# Mutating a helical minibinder against FlgN

The starting design was a 91-residue minibinder with a leading loop and two helices, modelled against the flagellar protein FlgN from a Nitrospirota bacterium.

Target: MKIIESIKNILIEQINNYRSLLELLQKEKECLIDINPRGVEEISKEKDTTILKLRLLEEERIRLIDKFSAQNRMNEKINLQRLYEMTKDEDLHTIRLQLISLLQSIQELNTFNMILINRSLNFVRQSTSFLESFGLYPDHKNKAVIISKEI

Starting binder: MDFYSIDASPWFLFFSDQDIFDLMKEIRKLKKKYKKKKRKGEDDDDIEEVKEKLIEAIEELIAVIKLRRRFAKRKLKRLKDLREYITKKIS

Folding the sequences together gives this model.
């Protein structure tokens, strides 16, 4: 069935882009460990491009699924598991398992990278505490005047 | 999510953790030097020179802390946005 083949092609392209996103998250982790903020900024640009492509692929997938639903006179949203059950297409089953695995890995690595960023924020907090020993906080606008009075 | 809010900060902006630590060490050194020169009643021009260096170092640390905090918070927000996106796809 031609619609099912088109849906599988979109899903395979989504898998490829999710794999790219996972690779970018691994590179991001390395940049965060090495304190390389320029590297983190370059990876952020690549992540944005990859996420945009994934959003466009999702829009096309939804369009194709809606077309399939209309042809089969269905009123409900069809998820990938349901599509596999209706078609008995074993490629859809394999694709679904690959997508679940990729999404879980992306979530885990992204959470790990959030932990690394929070550690950097903790160091900033320690540096702020050092300044507070002079009666200062980094967000004060008249810091030079305050410093002069305390000296 | 702000897809077009790319941090346009120039590439020189972020001090390493060591650079920040070294700057804090220099500030401590300058503060001790200033207090010692004042206690001993040394020349006013020498005392003012140390005071000016101390203020400059403190202002630099404040600027670096602000930039470093802004960068980390912005990147954390972007990672939180990705977490939300992926969570929706998993469900």
């Amino acid at each position: 069935m031609k619609i099912i083949e088109s849906i599988k092609n979109i899903l395979i392209e989504q898998i490829n882009n999710y794999r790219s996103l996972l690779e970018l998250l691994q590179k991001e982790k390395e940049c965060l460990i090495d304190i390389n903020p320029r590297g983190v900024e370059e990876i952020s640009k690549e992540k944005d491009t990859t996420i945009l492509k994934l959003r466009l692929l999702e829009e096309e997938r939804i369009r194709l699924i809606d077309k399939f639903s209309a042809q089969n006179r269905m009123n409900e949203k069809i998820n990938l598991q349901r599509l596999y059950e209706m078609t008995k297409d074993e490629d859809l089953h394999t694709i679904r398992l690959q997508l679940i695995s990729l999404l879980q890995s992306i979530q885990e690595l992204n959470t790990f990278n959030m932990i690394l960023i929070n550690r950097s924020l903790n160091f900033v907090r320690q540096s702020t505490s050092f300044l507070e020993s002079f009666g200062l906080y980094p967000d004060h606008k008249n810091k030079a005047v305050i410093i002069s009075k305390e000296i | 999510m702000d897809f077009y809010s790319i941090d346009a900060s120039p590439w020189f902006l972020f001090f390493s953790d060591q650079d920040i630590f070294d700057l804090m060490k220099e500030i401590r050194k300058l503060k001790k030097k200033y207090k010692k020169k004042k206690r001993k009643g040394e020349d006013d021009d020498d005392i003012e020179e140390v005071k000016e260096k101390l203020i400059e170092a403190i202002e630099e640390l404040i600027a670096v802390i602000k930039l470093r905090r802004r960068f980390a918070k912005r990147k954390l927000k972007r990672l939180k946005d990705l977490r939300e996106y992926i969570t929706k796809k998993i469900s």

The binder's first helix lay against target Phe123, Phe130 and Phe134. Its second ran along target residues from Ile151 to Leu103, also reaching the stretch from Pro37 to Glu58. All structures and binding effects here were computed, not measured. Each round mutated the incumbent, meaning the best binder so far.

## Both helices and the leading loop

Round 1 made Asp7Pro and Ile58His, predicted to give a poorer binder. Position 7 had no lasting contact either way. His58 kept isoleucine's contact with target Leu136 and added Gly135 and Ile147, but the binder shifted and its first helix lost packing against target Phe123 and Phe130. The starting design stayed.

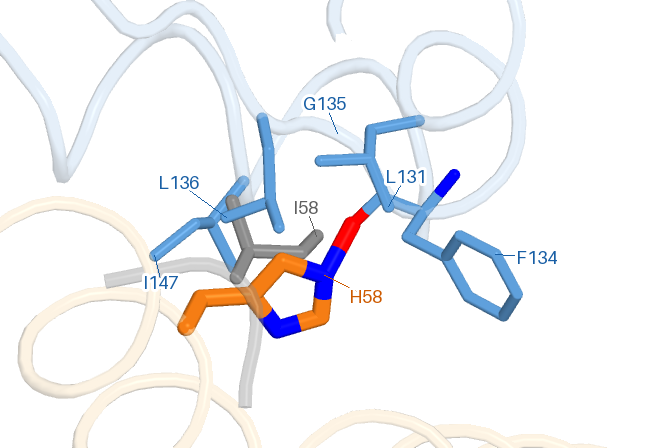
Ile58His near target Gly135, Leu136 and Ile147, with the old side chain gray, the new one orange and target residues blue. Each close-up shows one of several predicted models, with close polar atoms joined by dashes; the text counts only contacts that most of the models share.

In round 2, with Phe21Asn and Arg83Gln, predicted binding went up. Asn21 met target Phe123, where phenylalanine had made no stable contact. Arg83 had only rested against target Met114; Gln83 kept that and hydrogen-bonded to target Asn110, Thr111 and the Gln107 backbone. A neutral amide that both donates and accepts hydrogen bonds plausibly suited this polar patch. Both mutations were kept.

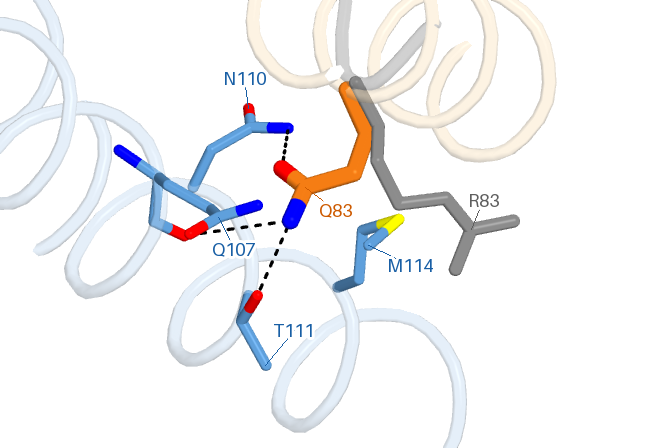
Arg83Gln with target Gln107, Asn110, Thr111 and Met114.

Under round 3's Asn21Leu, Leu76Val and Arg78Pro, the modelled interface became far weaker, and no reliable pose emerged. In the incumbent, Asn21 had touched target Phe123, Leu76 had covered target Met114, Ile117 and Asn118, and Arg78 had paired with target Asp48. A helix-breaking proline was the obvious suspect, though it was not tested alone.

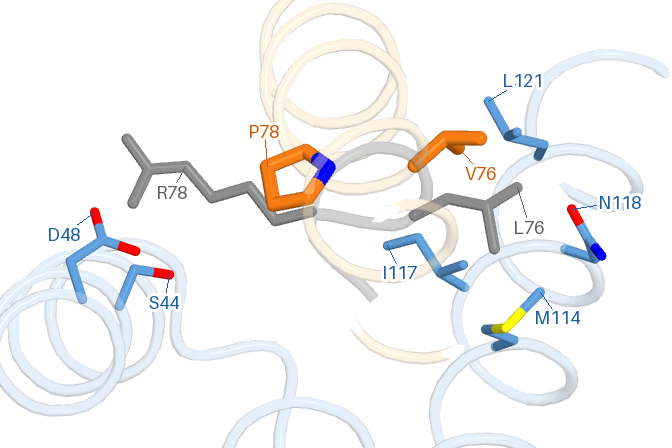
Leu76Val and Arg78Pro with target Ser44, Asp48, Met114, Ile117 and Asn118.

Round 4's Ile65Leu, Arg69Lys and Leu82Met strengthened the predicted association. Leu65 kept target Ser127 and traded Leu131 for Val124. Lys69 only grazed the target, giving up arginine's salt bridge to Asp139. Met82 retained target Ile51 and Asn110 and added Leu21 and Lys47, perhaps because its flexible chain reached further. Binder Lys75 also paired with target Glu28. This variant became the incumbent.

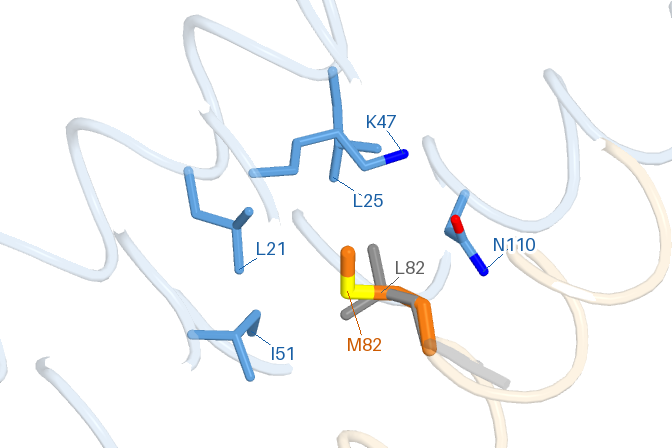
Leu82Met among target Leu21, Lys47, Ile51 and Asn110.

Round 5 brought Phe3Tyr and Lys77Glu, which tended to leave predicted binding alone. Neither position held a contact before or after, which probably explained why even a charge reversal was tolerated. The incumbent stayed.

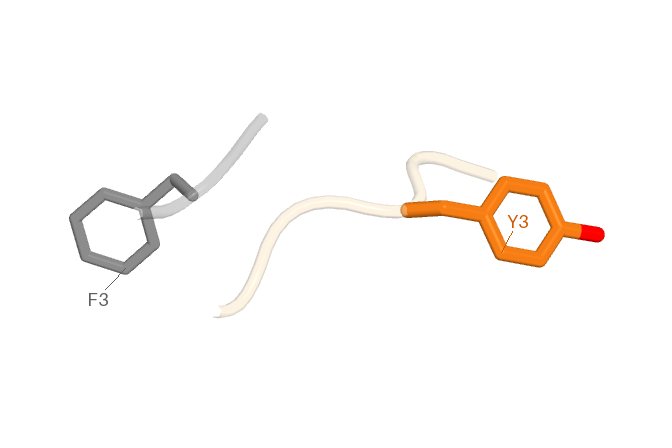
Phe3Tyr, with the old binder overlaid on the new pose and no target residue near enough to draw.

## The second helix's tip and its neighbors

Once Ile86Asn and Thr87Leu were made in round 6, the binder was expected to grip far more loosely than the incumbent, and it had no dependable pose. Ile86 had nestled against target Leu103, Ile106 and Gln107, while Thr87 had hydrogen-bonded to Gln107. The mutations reversed the polarity of both, likely mismatching both patches.

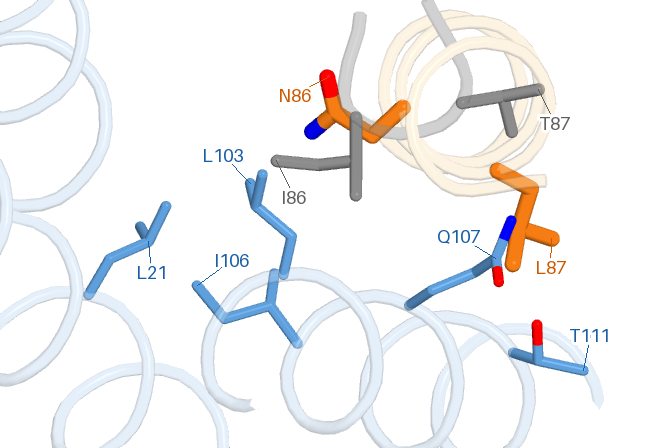
Ile86Asn and Thr87Leu overlaid on the earlier pose, with target Leu103, Ile106 and Gln107.

Round 7's Lys69Gly, Met82Phe and Lys89Pro were predicted to leave a much poorer binder, again without a credible pose. Lys69 had contributed little contact, but Met82 had sat among several target side chains, and Lys89 had touched target Leu103 and paired with Glu58. Glycine and proline could have destabilized the helix, or the rigid ring might not have fitted.

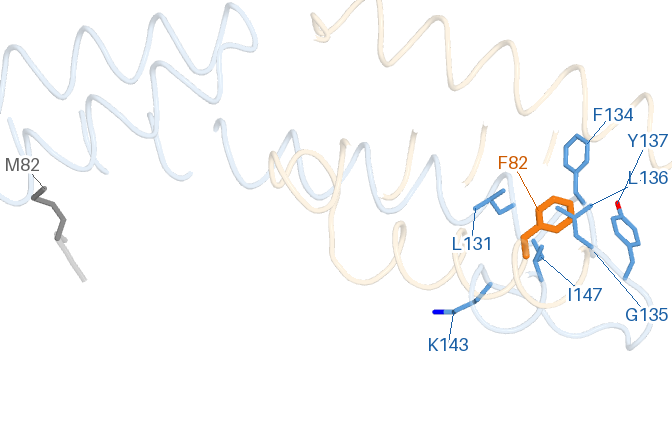
Met82Phe overlaid on the earlier pose, with target Leu131, Phe134, Leu136 and Ile147 drawn.

With Ser16Tyr and Gln83Ile in round 8, computed binding dropped sharply. Tyr16 lost serine's faint contact with target Ile35. The binder adopted a different pose, with Ile83 against target Leu103, Ile106 and Gln107. Isoleucine could not supply glutamine's side-chain hydrogen bonds, which may have helped hold the helix in register.

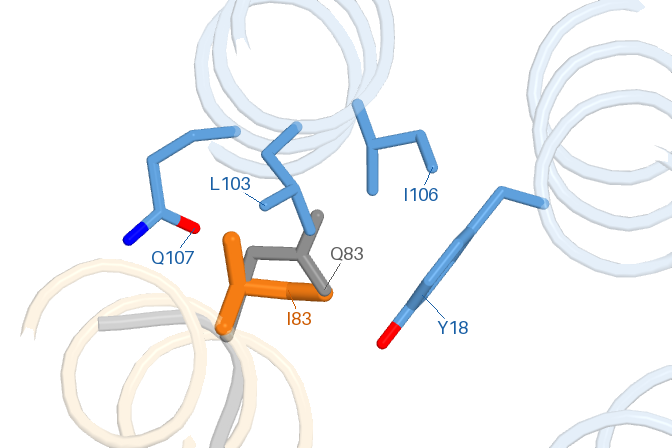
Gln83Ile near target Leu103, Ile106 and Gln107, with the old binder overlaid on the new pose.

## The middle of the interface

Under round 9's Met24Phe, Leu61Phe and Leu79Tyr, the predicted interface became much weaker. Phe24 kept target Phe130 but lost Ser127, while Phe61 kept target Leu131 and traded Phe130 for Ser127. Tyr79 preserved leucine's contacts, added target Ile117 and hydrogen-bonded to target Glu28, which binder Lys75 released. The contacts did not explain so large a drop, though the bulky rings may have crowded the interface.

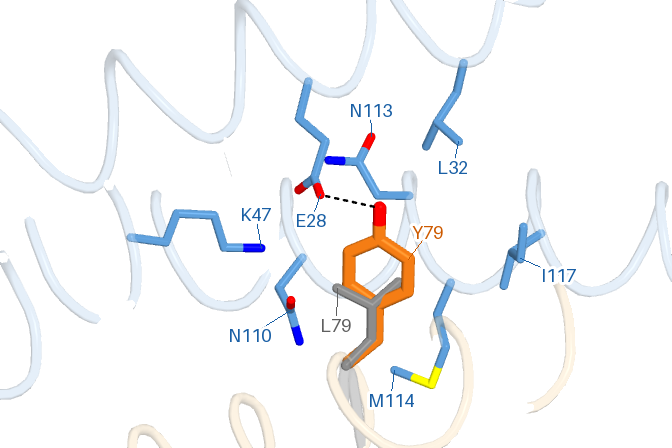
Leu79Tyr with target Glu28, Asn110, Asn113, Met114 and Ile117.

Round 10's Ile62Tyr, Leu65Asn and Ala72Val greatly weakened the modelled association. Tyr62 made fuller contact with target Leu131, and Val72 reached beyond target Leu121 to Ile117 and Ser120. Asn65 exchanged packing against target Val124 and Ser127 for a hydrogen bond to Thr128, possibly a poor trade on this largely nonpolar surface. Binder Arg68 also lost its bond to target Ser120.

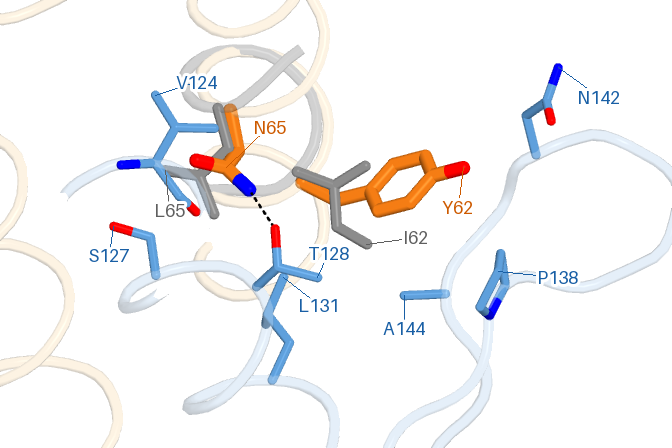
Ile62Tyr and Leu65Asn with target Val124, Ser127, Thr128 and Leu131.

Round 11 combined Ile20Ala, Phe71Val and Leu79Lys, which markedly worsened predicted binding. The pose shifted. Ala20 still touched target Phe123, but Val71 lost the ring's hold on target Pro37, Val40 and Glu41. Lys79 formed a salt bridge with target Glu28 while sitting near the like-charged target Lys47, so repulsion may have offset the gain.

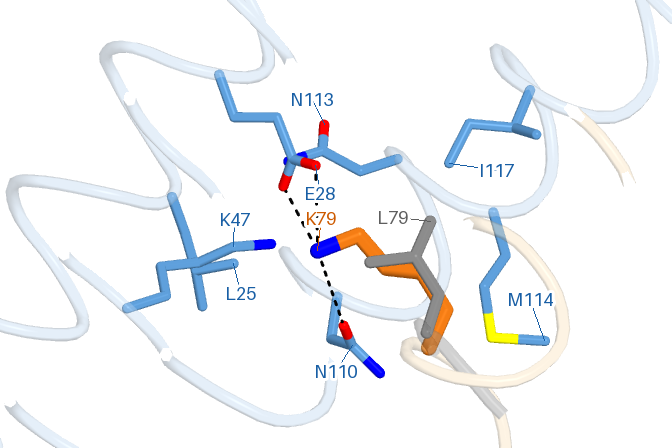
Leu79Lys with target Glu28, Lys47, Asn110, Met114 and Ile117.

Once Leu65Ser and Arg78His were made in round 12, the binder was predicted to hold on more loosely. Ser65 hydrogen-bonded to target Ser127 but lost leucine's packing, echoing Asn65. His78 replaced the salt bridge to target Asp48 with a hydrogen bond and lay against Ser44 and Asp48. The lost nonpolar contact seemed the likelier cost. The round 4 design remained the incumbent.

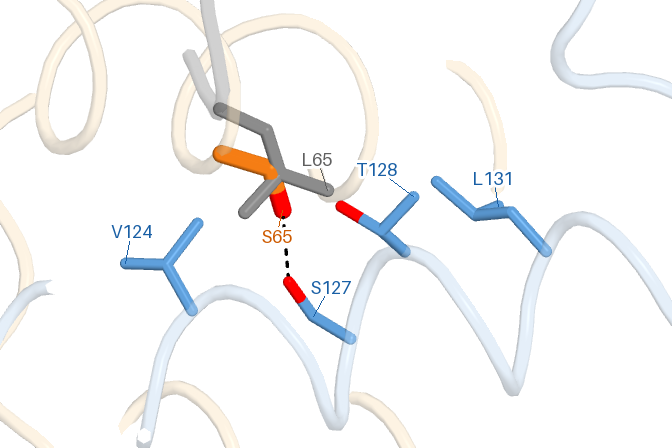
Leu65Ser beside target Val124, Ser127, Thr128 and Leu131.

## The faces around target Met114, Asp48 and Ser127

Round 13's Leu76Val and Gln83Arg were predicted to make a far poorer binder. The shorter Val76 kept target Ile117 but no longer reached Met114. Arg83 touched only target Met114, as at the start, and glutamine's hydrogen bonds disappeared. Either loss could have mattered.

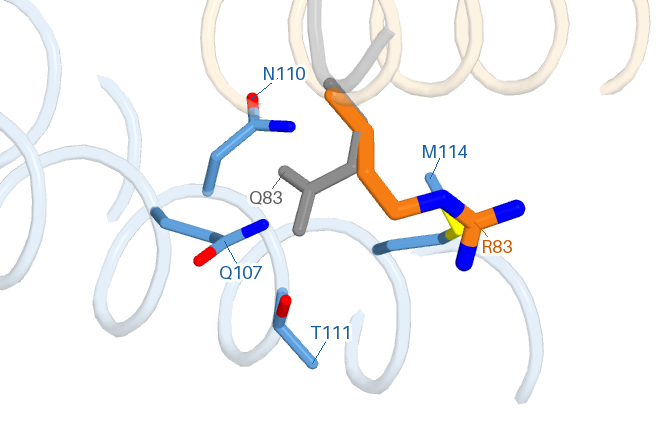
Gln83Arg with target Gln107, Asn110, Thr111 and Met114.

When round 14 applied Phe71Tyr, Gln83Phe and Tyr85Ile, computed binding fell steeply. In a shifted pose, Tyr71 kept target Pro37 and Val40 but lost Glu41. Phe83 retained target Met114 without the hydrogen bonds, and Ile85 lost tyrosine's contacts with target Ile51 and Arg55. The incumbent stood.

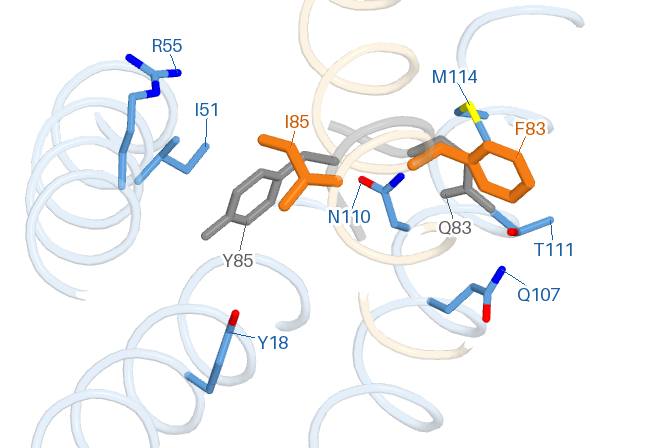
Gln83Phe and Tyr85Ile with target Ile51, Arg55, Asn110 and Met114.

Under round 15's Met24Lys and Arg78Tyr, the predicted interface became stronger. Lys24 preserved methionine's packing against target Ser127 and Phe130 and added a hydrogen bond to Ser127. Tyr78 gave up the salt bridge but lay across target Ser44, Lys47 and Asp48, hydrogen-bonding to Asp48 and the Ser44 backbone. Both side chains combined packing with a polar tip, a plausible source of the gain. Binder Lys75 switched from target Glu28 to Glu41. Both mutations were kept.

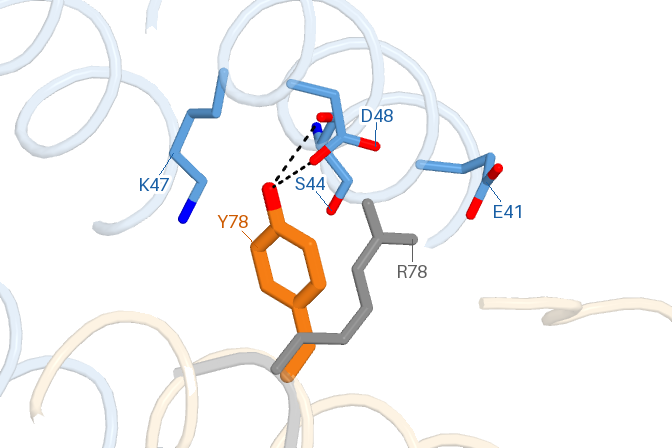
Arg78Tyr with target Glu41, Ser44, Lys47 and Asp48.

## What FlgN wants from a binder

The round 15 design was the best overall, with a confidently modelled interface and far better predicted binding than the start. It carried Phe21Asn, Met24Lys, Ile65Leu, Arg69Lys, Arg78Tyr, Leu82Met and Arg83Gln.

Final binder: MDFYSIDASPWFLFFSDQDINDLKKEIRKLKKKYKKKKRKGEDDDDIEEVKEKLIEAIEELIAVLKLRKRFAKRKLKYLKDMQEYITKKIS

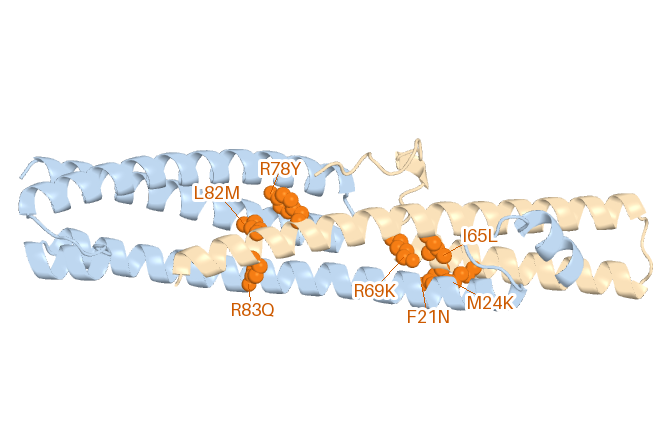
The final complex, with the target pale blue, the binder pale orange and mutated side chains as orange spheres.

Mutations always came in groups, so individual preferences remained inferences. The predictions favored an intact second helix with aliphatic side chains along the target's nonpolar patches: binder Leu65 against Val124, Leu76 and Leu79 against Met114 and Ile117, Met82 against Leu21, and Ile86 against Leu103 and Ile106. Binder Phe71 suited target Pro37 and Val40, and Tyr85 suited Ile51 and Arg55.

Polar groups were favored where they added hydrogen bonds while keeping packing: binder Gln83 at target Asn110 and Thr111, Tyr78 at Ser44 and Asp48, and Lys24 at Ser127, where the first helix also covered Phe130.

The predictions disfavored variants with proline or glycine in the second helix, polar residues at binder positions 65 or 86, shorter side chains at 71, 76 or 85, tyrosine or lysine at 79, or any tested replacement for Gln83.